# Redesigning a Minibinder for Cofilin

Our target was cofilin from leotiomyceta.

Target sequence: MPVSGLSVNPDCVSKFNELKLGRGGPKYIIYKISDDQKEIVVDEVGNEPDYDTFREKLIAKKEKTGKDRPSYAIYDVEFELEGGEGKRSKIAFITYINQDNTGVKSRMVYASSRETLKNALNGIAMNWQANDPGELEWADLLKEASKGKGTV

Starting binder: MTKEEIYAELERYAFEIVDNYDDLSDEELVDAFLNFYKELIEESSSGDKELEKEYKFIKKVVTKRV

Folding the sequences together gives this model.
Amino acid sequence: MPVSGLSVNPDCVSKFNELKLGRGGPKYIIYKISDDQKEIVVDEVGNEPDYDTFREKLIAKKEKTGKDRPSYAIYDVEFELEGGEGKRSKIAFITYINQDNTGVKSRMVYASSRETLKNALNGIAMNWQANDPGELEWADLLKEASKGKGTV
Amino acid sequence: MTKEEIYAELERYAFEIVDNYDDLSDEELVDAFLNFYKELIEESSSGDKELEKEYKFIKKVVTKRV
């Protein structure tokens, strides 16, 4: 348990472990800080294979004020290696904070709390920090996950 | 301090100022937060490159782009 007042709800870890198993588990998990700011919780879980659908979900999250809400997310980045060497998968931990449309207090607490969640999730292969919607493009995530050697 | 202790202190401070200092402007909150982080880095000595990289990311995220 971290020394802060913020805890990680057990569902965060159990859903992540379902994703890691790969069969019958989710393709992505979206996390948030709870409204009472006492814990990190699962916001949304899904199996949609289309990355752009997932991307649009992150961009669409709102605070009660109507401003953008940050998110943490786990996404299973799946790609083919060049040369017919088969499929690979890298589990990405994504921190999405729209720097231009998120309240400063929300940016502070999400930026400073990401390590609490990340430390609870074993098996993250890649960390991705996105500060605007343009930094959530599939091509960029694919390039990082595959080190430039993968396709779709 | 270890990197884990630094991140935990940063989280604790972020929630403290967000919850308890409603009279501060956004700019004052950002300055207080970043100054606290800078002091934590200086206490860890030797200018750890990973901590400096994280500081730059956090500074970018909490600062309003204008």

Every structure and every effect we discuss came from computing and scoring interfaces, with nothing measured at the bench.

## Round 1: F15S+D19L+D26G

We began with F15S+D19L+D26G, which ranked far worse than the starting design, our first incumbent. The binder's Phe15, in helix 1, had rested against cofilin's Leu6, Gln37 and Val109. Its Asp19 had grazed target Gln37, and its Asp26, in helix 2, had leaned on target Val104. The variant could not be placed reliably. Losing the large nonpolar ring was a plausible cause, but the mutations were not separated.

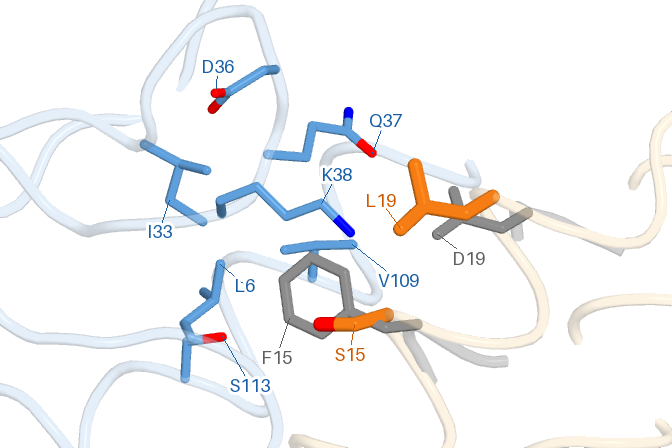
F15S and D19L near target Leu6, Gln37 and Val109, with old side chains in gray, new ones in orange and target residues in blue. Only one of the repeated predictions is pictured each time, with dashes for its possible hydrogen bonds; the text follows the consensus of the predictions, so the two can differ.

## Round 2: I17F+F33V+K64A

I17F+F33V+K64A scored far below the incumbent. Binder Ile17 and Phe33 had converged on target Met108 from helices 1 and 2, while Lys64, in the binder's tail, had brushed target Arg107. No trustworthy binding arrangement emerged. Enlarging one neighbor of the methionine while shrinking another may have spoiled the fit around it.

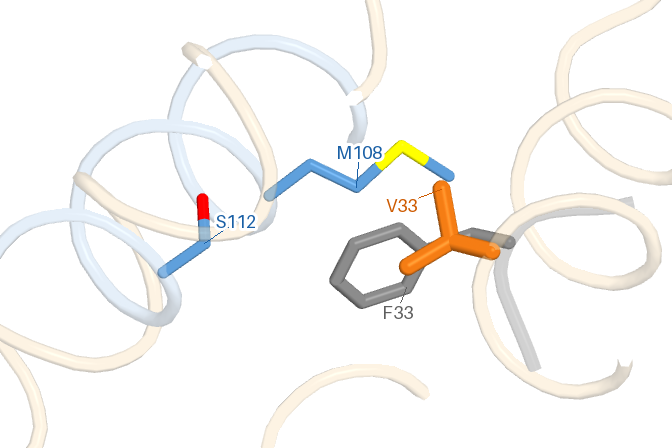
F33V beside target Met108 and Ser112, with the variant laid onto the earlier pose.

## Round 3: E54Q

E54Q, in helix 3, ranked about level with the incumbent and was not kept. The glutamate had formed a salt bridge with cofilin's Arg114 but also sat near its negatively charged Glu115. Neutral glutamine hydrogen-bonded to the arginine, and some packing appeared elsewhere. Perhaps the lost attraction and the relieved repulsion cancelled out.

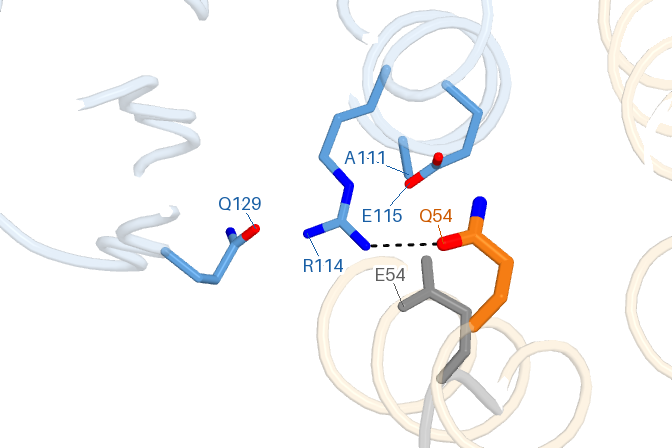
E54Q with target Ala111, Arg114, Glu115 and Gln129.

## Round 4: V62D

V62D was predicted to diminish binding sharply. Binder Val62, in helix 3, had lain against target Met108 and made a backbone hydrogen bond to target Arg107. With aspartate, the binder's position became uncertain, probably because a charged group pays dearly for giving up water beside a nonpolar side chain.

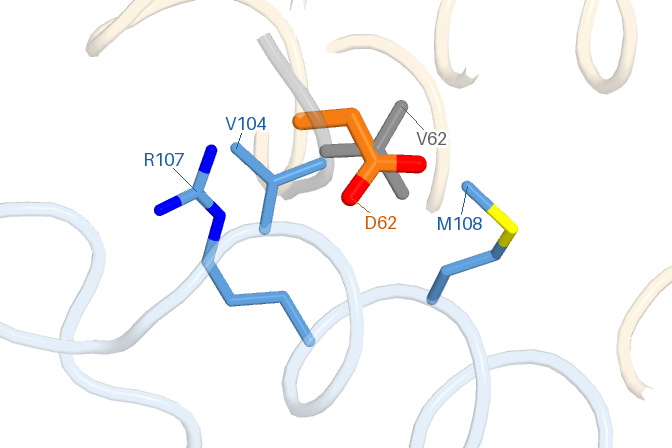
V62D among target Val104, Arg107 and Met108.

## Round 5: F33T

The calculation disfavored F33T. The binder's phenyl ring had pressed against target Met108, and with threonine there was no convincing model of the complex. Aromatic rings pair well with methionine, and a short, partly polar side chain presumably could not cover the same surface.

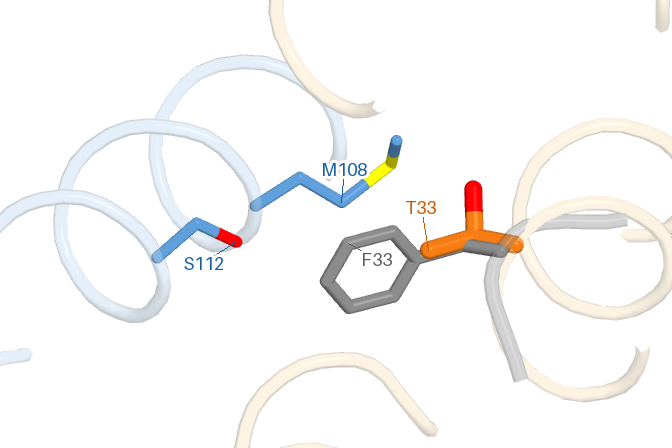
F33T next to target Met108 and Ser112.

## Round 6: L10F+A14L+V30L

L10F+A14L+V30L ranked far worse than the incumbent. Binder Leu10 had sat against target Ser112. Nearby, binder Ala14 had skimmed target Met108, Val109 and Ser112, and binder Val30 had skimmed target Val104 and Met108. Each mutation added bulk, and the variant found no dependable placement, so crowding was a reasonable guess.

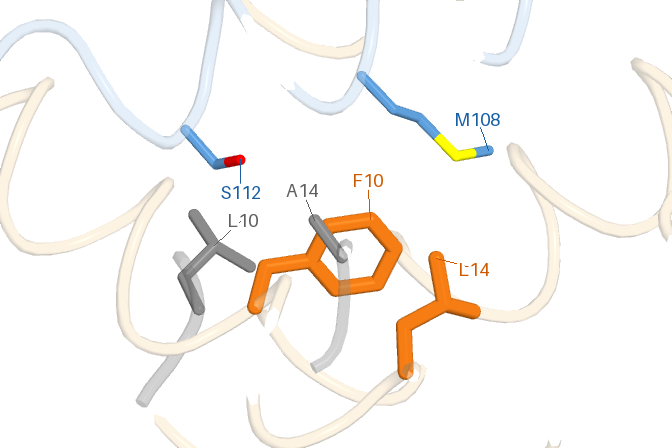
A14L and L10F near target Met108 and Ser112, with the variant superimposed on the earlier pose.

## Round 7: R12K+I17Q+L29F+F33W

R12K+I17Q+L29F+F33W scored below the incumbent. Beforehand, binder Ile17 and Phe33 had flanked target Met108, binder Leu29 had met target Lys105, and binder Arg12 had only just reached target Ser4. The new complex was too uncertain to read. A polar glutamine beside the methionine, or the larger rings in helix 2, could have been responsible.

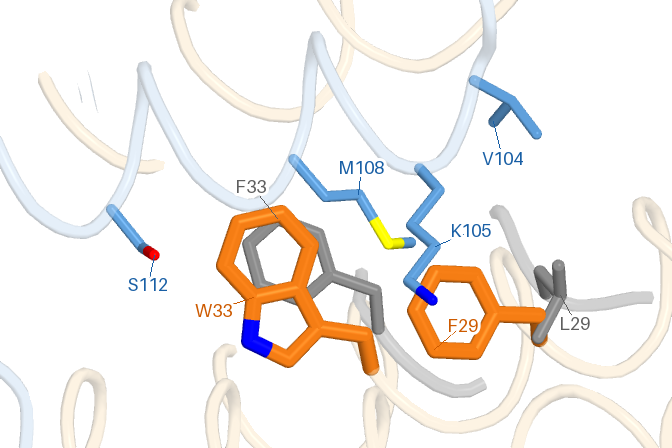
L29F and F33W with target Val104, Lys105, Met108 and Ser112.

## Round 8: F33A

F33A was strongly disfavored by the calculation. Only a methyl group remained where the ring had met target Met108, and the binder had no well-defined position. Taken with threonine's milder setback, this suggested that the site needed substantial bulk, whether to cover the methionine or to support the binder's own helices.

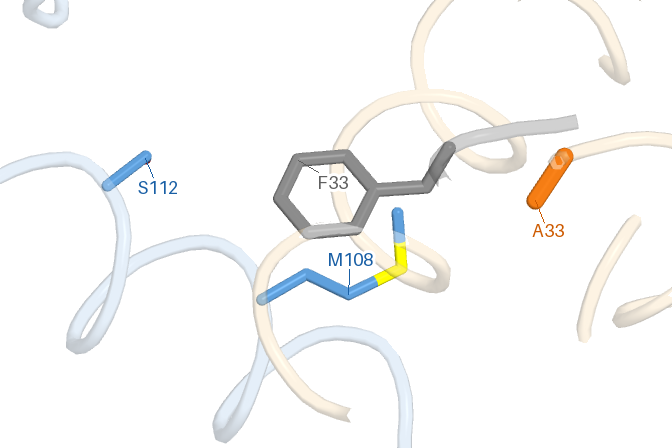
F33A alongside target Met108 and Ser112.

## Round 9: D19Q

D19Q was predicted to boost binding, and this variant became the incumbent. Binder Asp19, in helix 1, had scarcely reached Gln37 in a cofilin loop, whereas glutamine made a hydrogen bond to it. The likely advantages were an extra carbon of reach and an amide that can both donate and accept.

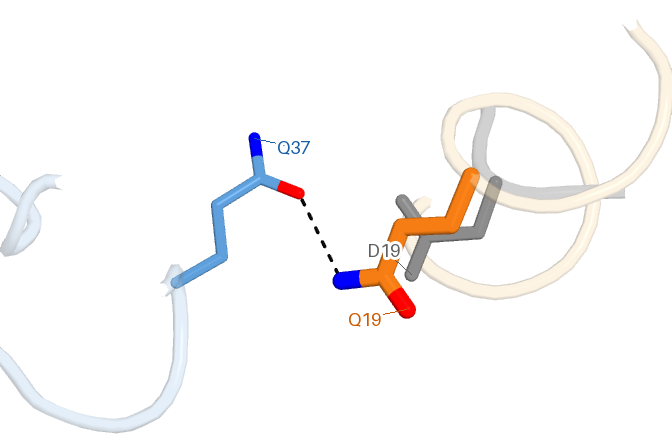
D19Q and target Gln37.

## Round 10: L29G+V62M+K64S

Added to that design, L29G+V62M+K64S scored far below it. Binder Leu29 had rested on target Lys105, binder Val62 had engaged target Arg107 and Met108, and binder Lys64 had lightly touched target Gln99. No reliable complex resulted. Glycine removes a side chain and tends to loosen a helix, which made it a suspect, though the other mutations could have shared the blame.

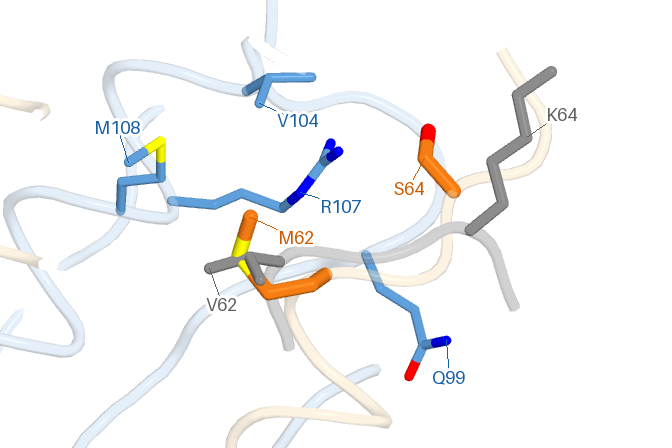
V62M and K64S near target Gln99, Arg107 and Met108.

## Round 11: F15K

F15K ranked worse than the incumbent. The ring had nestled among cofilin's Leu6, Ile33, Gln37 and Val109, but lysine made only glancing contact with cofilin's Gly5, Gln37 and Lys38. Binder Gln19 also lost its hydrogen bond. This largely nonpolar patch apparently had little use for a charged side chain.

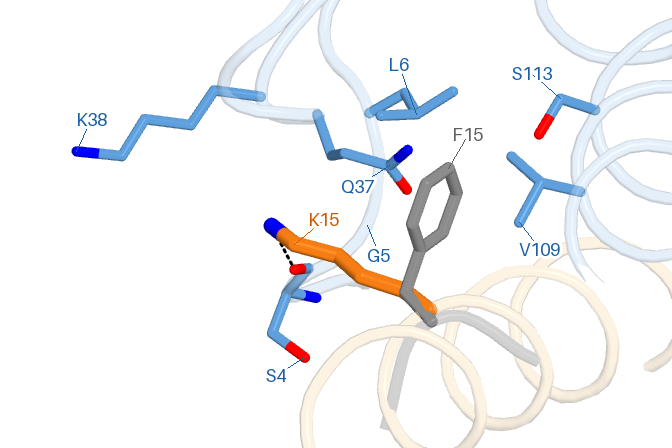
F15K amid target Gly5, Leu6, Gln37, Lys38 and Val109.

## Round 12: A8S

A8S scored about the same as the incumbent, so alanine stayed. Binder Ala8, in helix 1, had touched target Val3 and Ser4. Serine held no lasting contact, while binder Ile58 picked up target Ala111. Either the alanine's contacts mattered little or the gain elsewhere offset their loss.

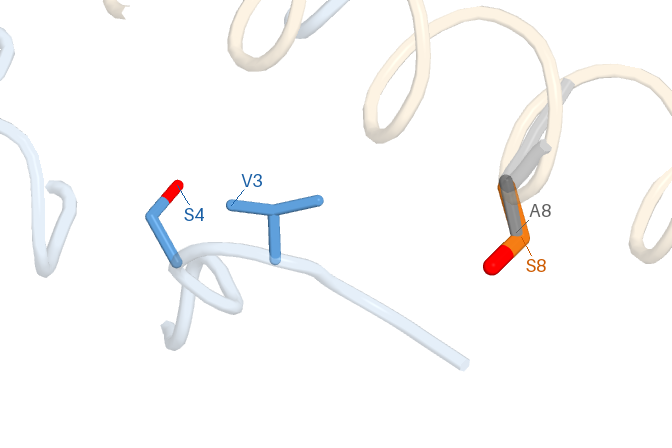
A8S beside target Val3 and Ser4.

## Round 13: F57Y

The calculation favored F57Y, and it was carried forward with D19Q. Both rings, projecting from helix 3, lay against target Arg114 and Gln129, so the contacts did not explain the gain. A hydroxyl may simply have suited these polar surroundings.

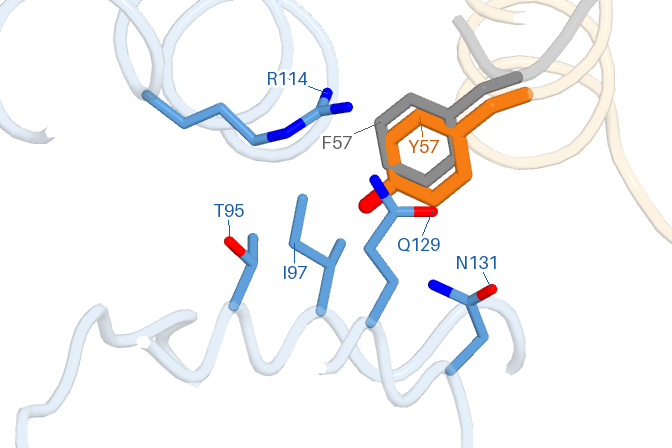
F57Y with target Thr95, Ile97, Arg114, Gln129 and Asn131.

## Round 14: A14V

A14V was predicted to diminish binding. Alanine had lightly touched cofilin's Met108, Val109 and Ser112, while valine pressed on the methionine. Other contacts appeared, including a hydrogen bond from binder Glu11 to the backbone of target Leu6, but binder Phe15 lost target Ile33. Added contact was thus no guarantee of improvement. Branched valine may have shifted the fit or strained helix 1.

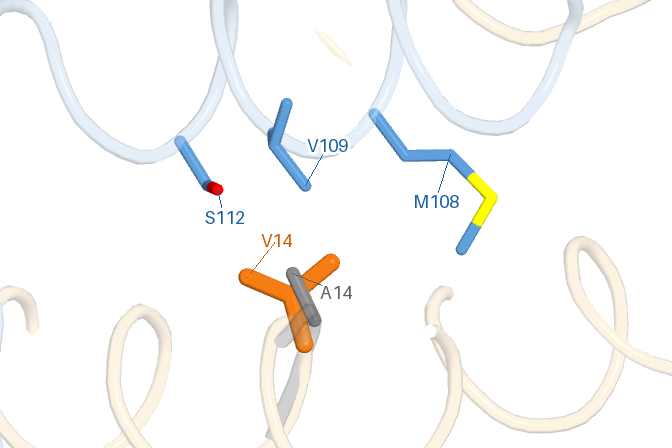
A14V facing target Met108, Val109 and Ser112.

## Round 15: R12K+F15L+E16Y

R12K+F15L+E16Y scored above the incumbent and replaced it. Binder Arg12 and Glu16 had lacked stable partners on cofilin. Now binder Lys12 lay against target Ser4, and binder Tyr16 covered target Met1 and Val3. Binder Leu15 retained target Leu6, Gln37 and Val109, trading target Ile33 for Gly5. Binder Glu11 also bonded to the backbone of target Leu6, although binder Tyr57 slipped off target Arg114. A broader hold on cofilin's N-terminal segment plausibly explained the gain, but no single mutation could claim it.

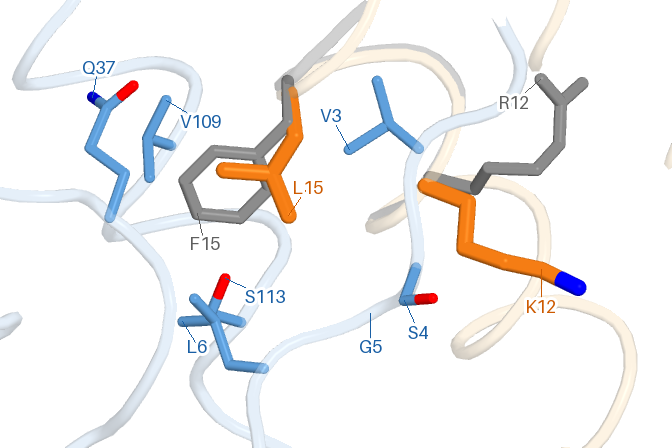
F15L and R12K near target Val3, Ser4, Gly5, Leu6, Gln37 and Val109.

## Round 16: E4N+I17L+E54A+R65G

E4N+I17L+E54A+R65G ranked better than the incumbent, and the whole set was kept. Binder Asn4 hydrogen-bonded to target Asn119, which glutamate had hardly touched, and binder Leu17 preserved the contact with target Met108. Binder Ala54 gave up the salt bridge to target Arg114 but removed the like charge near target Glu115.

In the tail, glycine abandoned the arginine's salt bridges to target Asp100 and Asp132 and its hydrogen bond to target Asn131. Binder Lys64 took over the pairing with target Asp100, and binder Tyr57 regained target Arg114, while some backbone hydrogen bonds to target Gln99 and Arg107 disappeared. Which trade paid off remained unresolved.

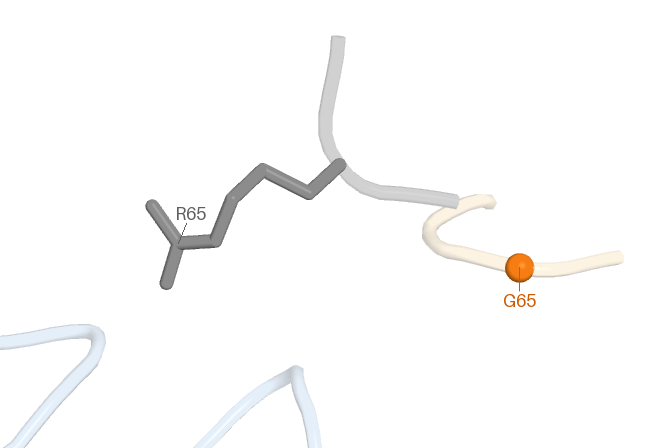
R65G with the old binder laid onto the new pose and no target residue close enough to be drawn.

## The resulting design

The best design overall came from round 16 and ranked far better than the start, with a confidently predicted interface. It carried E4N+R12K+F15L+E16Y+I17L+D19Q+E54A+F57Y+R65G.

Final binder: MTKNEIYAELEKYALYLVQNYDDLSDEELVDAFLNFYKELIEESSSGDKELEKAYKYIKKVVTKGV

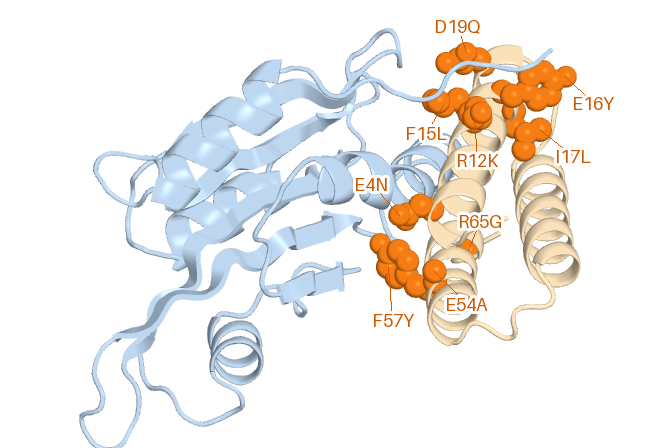
The whole final complex, with cofilin in pale blue, the binder in pale orange and the side chains that differ from the start as orange spheres.

## What cofilin wanted from a binder

So what should we take away? The predictions favored a nonpolar cradle around target Met108, with leucine or isoleucine at binder position 17, phenylalanine at 33 and valine at 62. They also favored leucine or phenylalanine at binder position 15, against target Leu6 and Val109, and a small alanine at position 14 next door.

Around that center, the favored designs offered binder Gln19 to target Gln37 and binder Tyr57 to target Arg114 and Gln129, each supported by a single mutation. Binder Lys12 and Tyr16 along cofilin's N-terminus, and binder Asn4 at target Asn119, were supported only in combinations. Binder Glu11 and Asp22 supplied hydrogen bonds and a salt bridge, respectively, but were never varied.

The predictions argued against shrinking binder Phe33, enlarging Ala14, or placing lysine at 15 or aspartate at 62. The salt bridges from binder positions 54 and 65 appeared dispensable. On this surface, the calculation favored preserving the nonpolar fit first and then tuning the contacts around its rim.